Researcher: This site asks an antibody to satisfy charged side chains, backbone polar groups and hydrophobic patches at once, across both helices and loops. The target is an XRE family transcriptional regulator, possibly just one domain of it.

Target sequence: MPVKEPSPHHIGRQLAAYRRARGLTQAKVGEYLNISGEAVSRLERGQVELSVSKLLQLADLYGCPADELLLAISPRPQDQDVQITSIIKALGEADKQFALEFLQTLATHLAQRK

The starting antibody Fv has these heavy and light chains: VH: EVQLVESGGGLVKPGGSLKLSCTASGFNFDFKQMSWVRQTPEKRLEWVAFINLVGNQKYYPDTVKGRFTISRDNAENTLYLQMSSLKSEDTAIYYCARLKYMTFDYWGLGTTLTVSS VL: DIQMTQSPSSLSASLGGRVTITCKASQDVSIYLAWYQHKPGKGPRLLIHYVSIRMPGIPSRFSGSGSGRDYSFSISNLEPEDVATYYCLQFRSGYSFGAGTKLELK

A model of the two together, with the target as the first chain:
């Protein structure tokens, strides 16, 4: 089946599939993210925007490559290049150094694919 | 402080069985994937087993598949490696390792298994 | 299975010098490459992950680079505590370590 342009519901279904494959409940994921299981349900139904910080936490929790998860949510490479600077500025101090270096590594990798 | 303490190593004859344990403290064990990695007498490092958070995904290299079983008890913060049909090639120091962002970011000191007739 | 060919198997260098260790993968491992230091009686220590990202507390004299199948790790301004065995690890598909490089000081 051809993949349609990403939508909030498509992204949410992918996240739900990752969670179910790992045997995790929405409540357990909520415990990790410090949000309710209902909030996880809304994320998976595409009713709430997912921050990059939460996306990186989910990639760690699900044990999946963060670059694959990021590309699944934003498939347009030029949008990713522009957003990297904005994402870095939005991150909190606690995770800033790792996230900055990881995003820089990912941006370099994506640029080489062109 | 993160601690991973392995135990249960010893001397076993070929064909024998042994179960290793690893007790974790200083972090939320429930939220970390875990692995066993061994160092052979030739000083090679070899990944041995992987387990996800709940234990419904377990992976092994072909060298140990069918003979080794990784498991975890999240209530007791303990990781296990059940080994059977042991061979002399299984002689190694066995490390308990925590995963973060898919790499082994913290290792214990290891426990030694010797398989010898 | 992805095999990692690490070179050299051993090397000897002077204090204050620079060494470079290489790993070649049997197939593309992208950004999924790490470097470990291992001293006897201790567990291995993660120095660098994702090719070039140093772990907290790792001095900048440790560096990593590479892409595709070819990766390098360097130590500059060698110090006595750098005596160890060093390993690369690919983590793109399963986990495979290089055979290790034993570093000694002259």
């Amino acid at each position: 089946m051809p993949v349609k342009e990403p939508s909030p519901h498509h992204i949410g279904r992918q996240l739900a599939a990752y969670r179910r494959a790992r045997g995790l409940t929405q409540a357990k994921v909520g415990e990790y993210l410090n949000i309710s299981g209902e909030a996880v349900s809304r994320l998976e139904r595409g009713q709430v925007e997912l921050s990059v910080s939460k996306l990186l936490q989910l990639a760690d929790l699900y044990g999946c490559p963060a670059d694959e998860l990021l590309l699944a949510i934003s498939p347009r490479p030029q949008d990713q290049d522009v957003q990297i600077t904005s994402i870095i500025k939005a991150l909190g101090e606690a995770d800033k150094q790792f996230a900055l270096e990881f995003l820089q590594t990912l941006a370099t990798h994506l640029a080489q694919r062109k | 402080e993160v601690q991973l303490v392995e135990s249960g190593g010893g001397l076993v004859k070929p064909g024998g069985s042994l179960k290793l344990s690893c007790t974790a403290s200083g972090f939320n064990f429930d939220f970390k994937q875990m692995s066993w990695v061994r160092q052979t007498p030739e000083k090679r490092l070899e990944w041995v087993a992987f387990i996800n958070l709940v234990g419904n995904q377990k992976y092994y290299p072909d060298t140990v598949k069918g003979r080794f079983t990784i498991s975890r008890d999240n209530a007791e913060n303990t990781l296990y490696l059940q080994m059977s049909s042991l061979k002399s090639e299984d002689t190694a120091i066995y490390y308990c390792a925590r995963l973060k962002y898919m790499t082994f970011d913290y290792w214990g000191l290891g426990t030694t298994l010797t398989v010898s007739s | 299975d992805i095999q990692m060919t690490q070179s050299p198997s051993s090397l000897s260098a002077s204090l204050g010098g620079r060494v470079t260790i290489t790993c070649k993968a049997s197939q593309d491992v992208s950004i999924y490459l790490a470097w470990y230091q291992h001293k006897p009686g201790k567990g291995p220590r993660l120095l660098i992950h994702y090719v070039s990202i140093r772990m907290p507390g790792i001095p900048s004299r440790f560096s990593g680079s590479g892409s595709g199948r070819d990766y390098s790790f360097s130590i500059s301004n060698l110090e006595p505590e750098d005596v160890a065995t060093y390993y690369c690890l690919q983590f793109r598909s399963g986990y495979s370590f290089g055979a290790g490089t034993k570093l000694e000081l002259k």

Numbering is sequential along each chain. How does this design sit on the target?

Modeller: All the structures and binding effects here are computed, and none is measured. The heavy chain covers the target's Ala21 to Tyr32 region and the stretch from Asp60 to Pro65. The light chain meets the target's Pro65, Asp67 and the helical face from Phe98 to His109. Each variant is compared with the parent, meaning the best design so far.

Researcher: What does heavy D30Y do in CDR-H1?

Modeller: Predicted affinity is lower. Heavy Asp30 forms a salt bridge with the target's Lys28, which a neutral tyrosine cannot reproduce. The lost charge is a plausible cause, but the variant has no reliable pose, so the new ring's contacts are unknown.

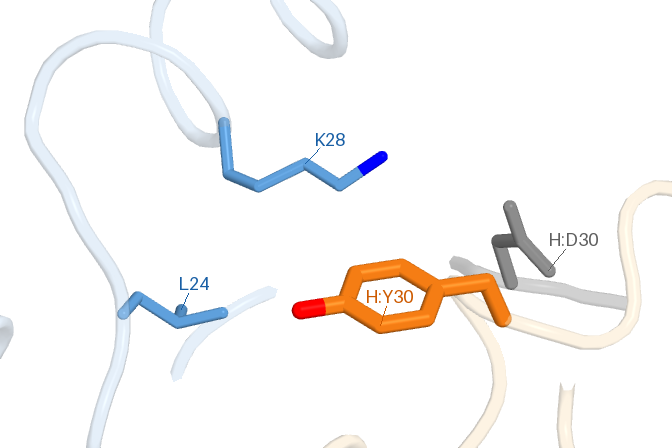
Heavy D30Y is shown with the target's Leu24 and Lys28, with the old side chain gray, the new one orange and target residues blue. Only one of the repeated predictions is pictured each time, with dashes for its possible hydrogen bonds; a bond that most other predictions lack is treated as absent in the text.

Researcher: And heavy N56H, in CDR-H2?

Modeller: The modelled interaction gets weaker. Heavy Asn56 hydrogen bonds to the backbone of the target's Ala21. Histidine can form hydrogen bonds too, but its ring may present them at an unsuitable angle. That remains a guess, since this complex is not confidently placed.

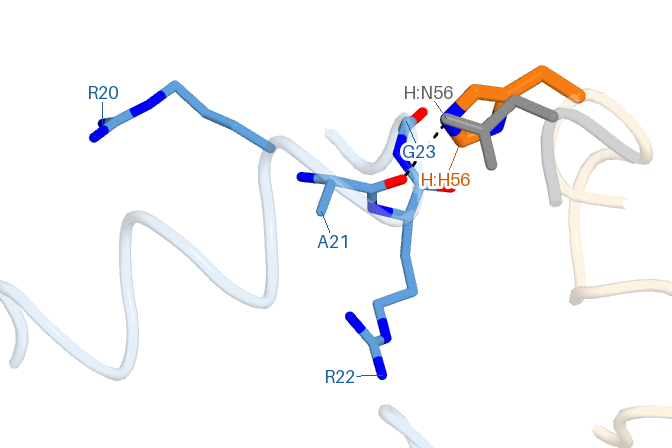
Heavy N56H appears beside target residues Arg20 to Gly23.

Researcher: How does heavy F31M fare in CDR-H1?

Modeller: It has lower predicted affinity. Heavy Phe31 rests against the target's Lys28, Glu31 and Tyr32, where a flat ring can cover both an aromatic neighbour and the carbon stems of charged side chains. Flexible methionine may cover them less well, though its pose is uncertain.

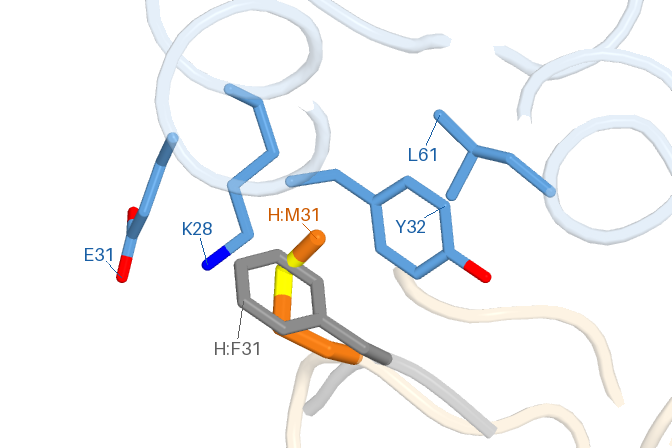
Heavy F31M is drawn with the target's Lys28, Glu31, Tyr32 and Leu61.

Researcher: What about heavy V54F in CDR-H2?

Modeller: This weakens the modelled interaction. Heavy Val54 lies against the target's Gly23, a loop residue with no side chain, so the contact is directly with backbone. I suspect there is little room for a phenyl ring, but no dependable pose emerges to confirm crowding.

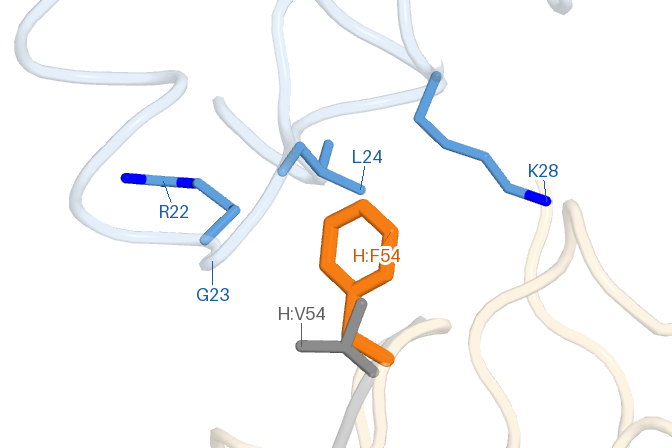
Heavy V54F, laid onto the earlier design's pose, is shown with the target's Arg22, Gly23, Leu24 and Lys28.

Researcher: What happens with heavy N56S?

Modeller: Predicted affinity is lower than the parent's. Serine is polar but shorter than asparagine, and may not reach the backbone of the target's Ala21. The placement is again unreliable. Since histidine also falls short, polarity alone seems insufficient here.

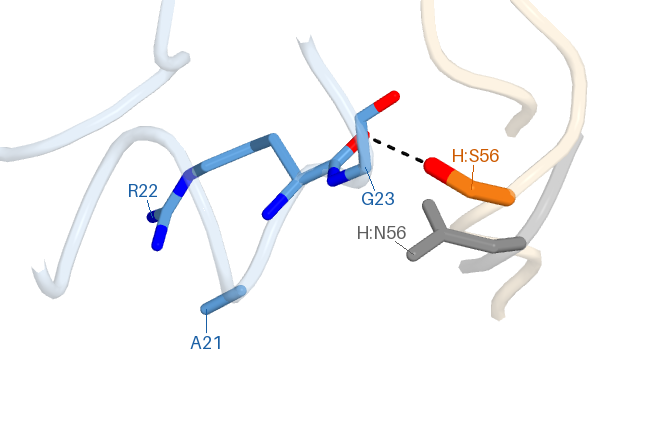
Heavy N56S is shown near the target's Ala21, Arg22 and Gly23.

Researcher: Does heavy F31W change anything?

Modeller: The modelled interaction gets weaker. Tryptophan keeps an aromatic face, but its fused rings may be too broad for the space phenylalanine occupies beside the target's Lys28, Glu31 and Tyr32. The prediction does not settle on an arrangement, so I cannot point to a clash.

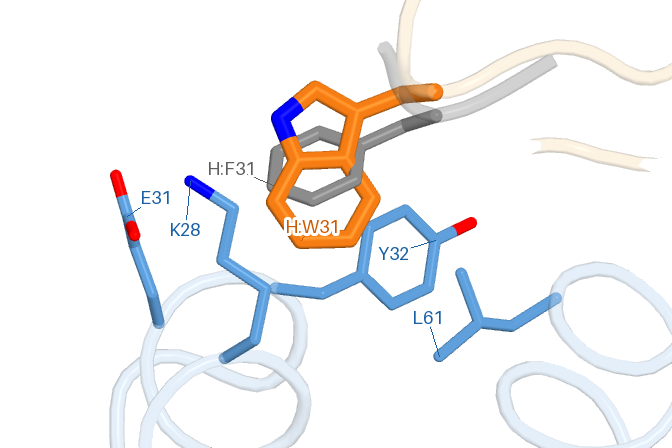
Heavy F31W appears with the target's Lys28, Glu31, Tyr32 and Leu61.

Researcher: And heavy F31Y?

Modeller: Predicted affinity drops, and the pose is doubtful. Tyrosine differs from phenylalanine only by a hydroxyl, which needs room and a hydrogen-bonding partner. The patch around the target's Tyr32 may offer neither at the ring's tip.

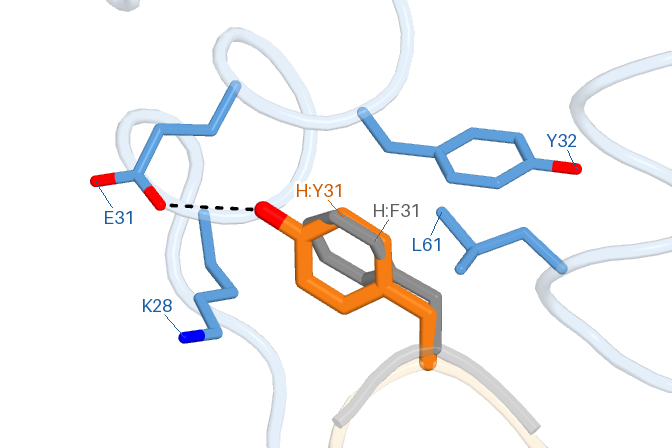
Heavy F31Y is shown against the target's Lys28, Glu31, Tyr32 and Leu61.

Researcher: In CDR-H3, what is the effect of heavy M102Y?

Modeller: The variant has a weaker modelled interaction. Heavy Met102 lies along the target's Gly63, Cys64 and Pro65. Methionine can bend to follow such a loop, whereas a rigid ring may not. Without a trustworthy structure for the variant, that explanation is tentative.

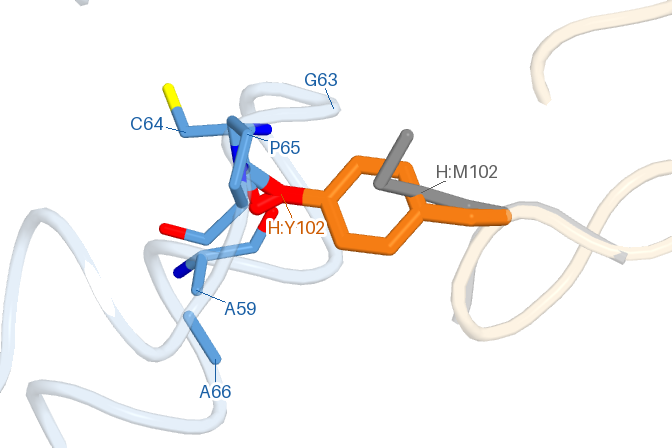
Heavy M102Y is drawn with the target's Ala59 and Gly63 to Ala66.

Researcher: How about heavy N56Y?

Modeller: Predicted affinity is lower, with no convincing pose. Tyrosine puts its polar group much farther out than the amide that bonds to the target's Ala21. Taken with histidine and serine, this suggests that the position depends on asparagine's particular reach and geometry.

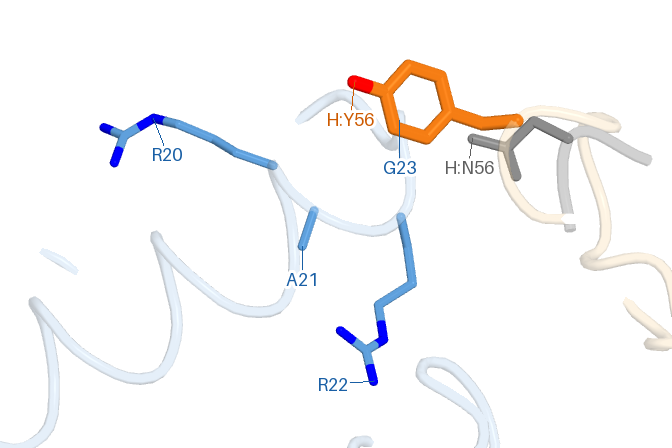
Heavy N56Y appears next to target residues Arg20 to Gly23.

Researcher: What does heavy K32H do in CDR-H1?

Modeller: Predicted affinity is about the same. Heavy Lys32 forms a salt bridge with the target's Asp60, while histidine keeps no lasting contact. However, heavy Lys100 now leans against Asp60 and forms a salt bridge of its own, which may compensate. The parent is retained.

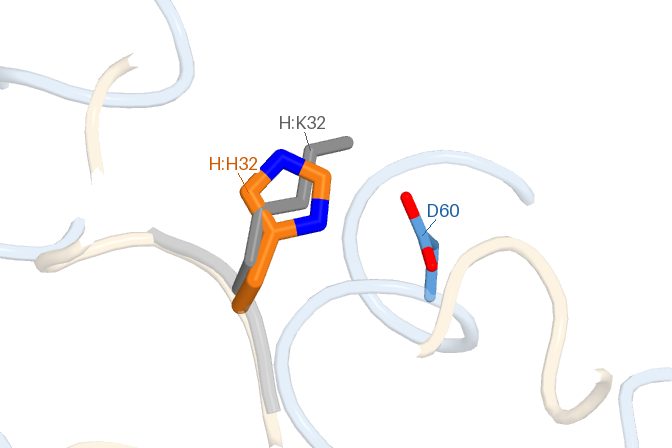
Heavy K32H is shown with the target's Asp60.

Researcher: And heavy F31L?

Modeller: The modelled interaction weakens, and the placement is uncertain. Leucine is hydrophobic but lacks the flat face that phenylalanine lays against the target's Lys28, Glu31 and Tyr32. With methionine, tryptophan and tyrosine also behind, I infer that exact shape matters more here than general hydrophobicity or aromaticity.

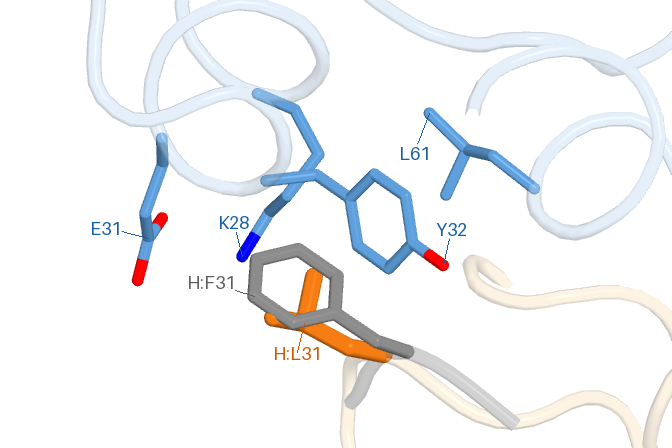
Heavy F31L is drawn beside the target's Lys28, Glu31, Tyr32 and Leu61.

Researcher: What comes of heavy Y101L in CDR-H3?

Modeller: Predicted affinity is higher. Heavy Tyr101 touches the target's Asp60 and Phe98, and its backbone hydrogen bonds to Asp60. Leucine preserves all of that and also meets the target's Ala59. A compact, branched side chain probably nestles better between these helical residues, while the backbone bond needs no ring. This variant becomes the parent.

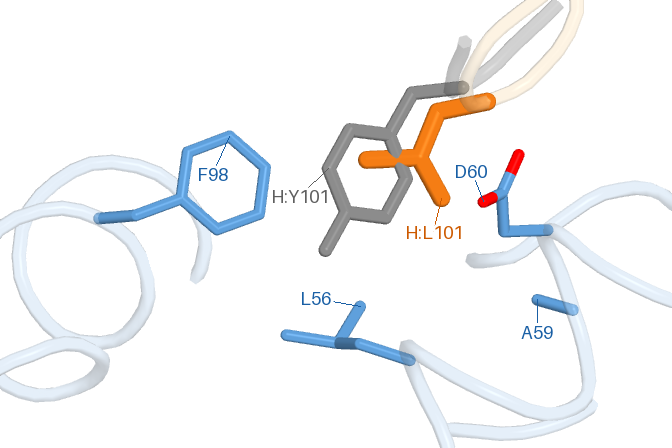
Heavy Y101L is shown among the target's Leu56, Ala59, Asp60 and Phe98.

Researcher: On that parent, what does light Y32R do in CDR-L1?

Modeller: The modelled interaction gets stronger. Light Tyr32 lies against the target's Asp67 and hydrogen bonds to it. Arginine makes a salt bridge with that aspartate and rests on the target's Pro65, so its charged tip and carbon stem both seem useful.

Nearby contacts appear too: heavy Gln33 meets the target's Gly63, heavy Leu101 meets Ala66, and light Tyr50 hydrogen bonds to the Ala66 backbone. The gain may therefore reflect a closer fit along the whole loop as well as the charge pairing. The mutation is carried forward.

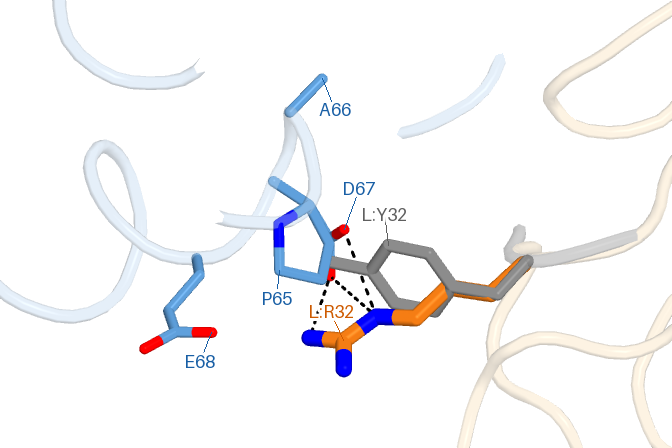
Light Y32R appears with target residues Pro65 to Glu68.

Researcher: What about heavy L53V in CDR-H2?

Modeller: It lowers predicted affinity. Heavy Leu53 spans the target's Leu24 and Leu61, whereas the shorter valine reaches only Leu24. Heavy Val54 picks up contact with Leu24 too, but apparently that does not offset the loss in this parent. Leucine stays.

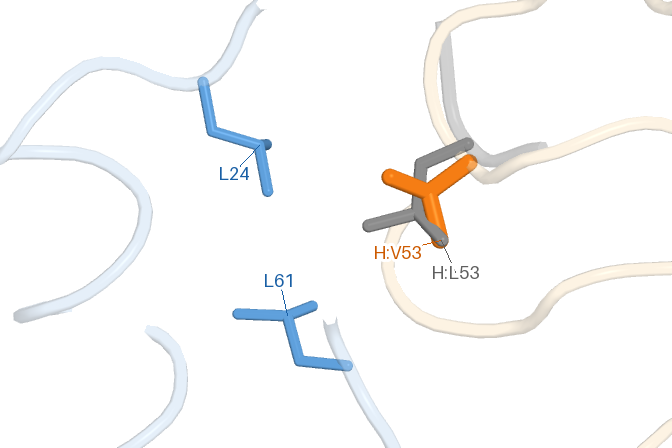
Heavy L53V is drawn with the target's Leu24 and Leu61.

Researcher: And light S30G, in CDR-L1?

Modeller: Predicted affinity is higher. In the parent, light Ser30 only grazes the target's Asp67 and His109, and glycine just brushes His109. These contacts do not explain the gain. Glycine permits backbone angles that serine disfavours and might let the loop relax, but that is speculation. This is the new parent.

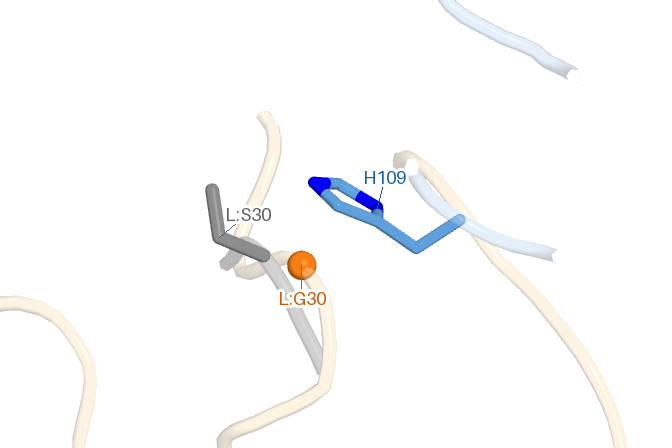
Light S30G is shown near the target's His109.

Researcher: How does heavy K100Y fare in CDR-H3?

Modeller: The modelled interaction is essentially unchanged. Heavy Lys100 makes only glancing contact with the target's Asp60 here, and tyrosine sits more fully against it. Meanwhile heavy Val54 loses contact with the target's Gly23. The two effects may cancel, and the mutation is not kept.

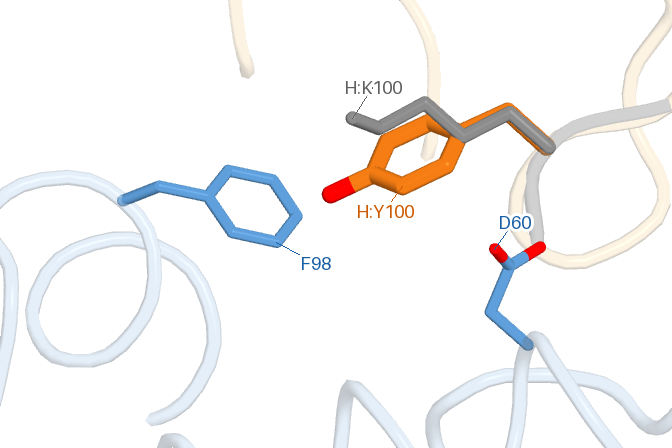
Heavy K100Y appears with the target's Asp60 and Phe98.

Researcher: What does heavy L53V do now that the parent carries light S30G?

Modeller: Predicted affinity stays about level. As before, valine holds the target's Leu24 and loses Leu61, while heavy Val54 gains Leu24. The same contact changes accompany a different outcome, so they cannot explain the difference, and the Leu61 contact may not be essential. Valine helps in neither parent, and leucine remains.

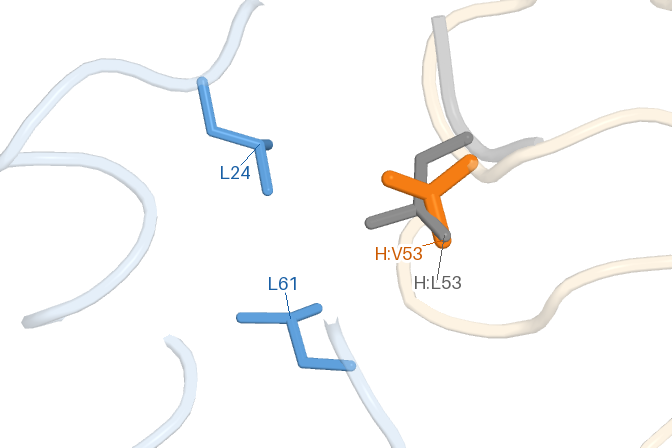
Heavy L53V is shown in this parent with the target's Leu24 and Leu61.

Researcher: And light Y95W, in CDR-L3?

Modeller: There is no appreciable change in predicted affinity. Neither tyrosine nor tryptophan holds a persistent contact with the target, so the larger ring probably has nothing to engage. The parent stands.

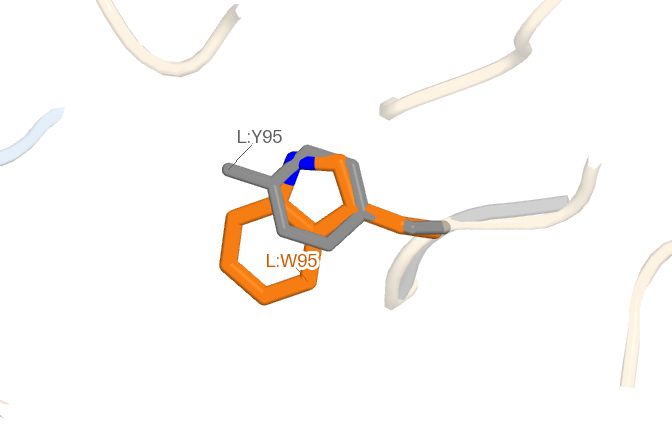
Light Y95W is shown with no target residue close enough to be drawn.

Researcher: Which design comes out best overall?

Modeller: The one combining heavy Y101L, light Y32R and light S30G. Its predicted affinity is far higher than that of the starting design, although the modelled interface is only moderately confident.

Its sequences are: VH: EVQLVESGGGLVKPGGSLKLSCTASGFNFDFKQMSWVRQTPEKRLEWVAFINLVGNQKYYPDTVKGRFTISRDNAENTLYLQMSSLKSEDTAIYYCARLKLMTFDYWGLGTTLTVSS VL: DIQMTQSPSSLSASLGGRVTITCKASQDVGIRLAWYQHKPGKGPRLLIHYVSIRMPGIPSRFSGSGSGRDYSFSISNLEPEDVATYYCLQFRSGYSFGAGTKLELK

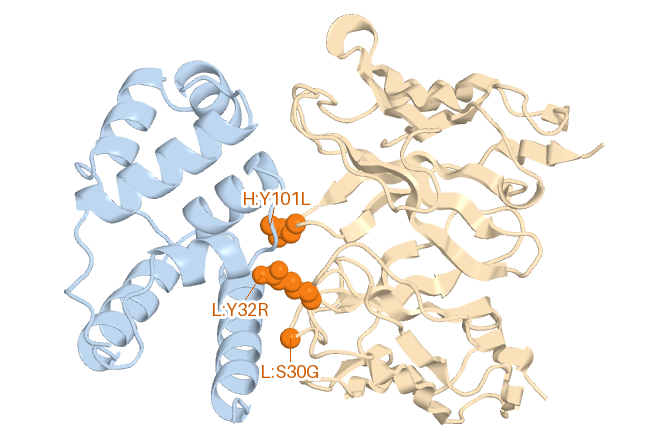
The whole final complex is shown with the target pale blue, the binder pale orange and the side chains that differ from the start as orange spheres.

Researcher: So what does this target want from a binder?

Modeller: The predictions favor complementary charges and closely fitted side chains. Heavy Asp30 pairs with the target's Lys28, and light Arg32 with its Asp67. The target's Asp60 takes a positive partner, heavy Lys32, although heavy Lys100 seems able to stand in.

For packing, they favor phenylalanine at heavy 31 against the target's Tyr32, compact leucine at heavy 101 between its Ala59 and Phe98, and flexible methionine at heavy 102 along its Gly63 to Pro65. Leucine at heavy 53 and small valine at heavy 54 cover the target's Leu24 and Gly23. Heavy Asn56, heavy Gln33 and light Tyr50 supply hydrogen bonds to the target's backbone. Glycine is preferred to serine at light 30, for unclear reasons.

Light Ile31, His49, Tyr50 and Ile53 cover the target's helix from Phe98 to His109, with light Ser52 and Ser67 hydrogen bonding to its Thr105 and Gln112, though no variant tests these positions.

The predictions argue against replacing heavy Phe31 or Asn56, and against bulky rings at heavy 30, 54 and 102, with the caution that those variants lack reliable poses. Larger aromatic side chains at heavy 100 and light 95 bring no predicted benefit, so shape and charge appear to count for more on this surface than added bulk.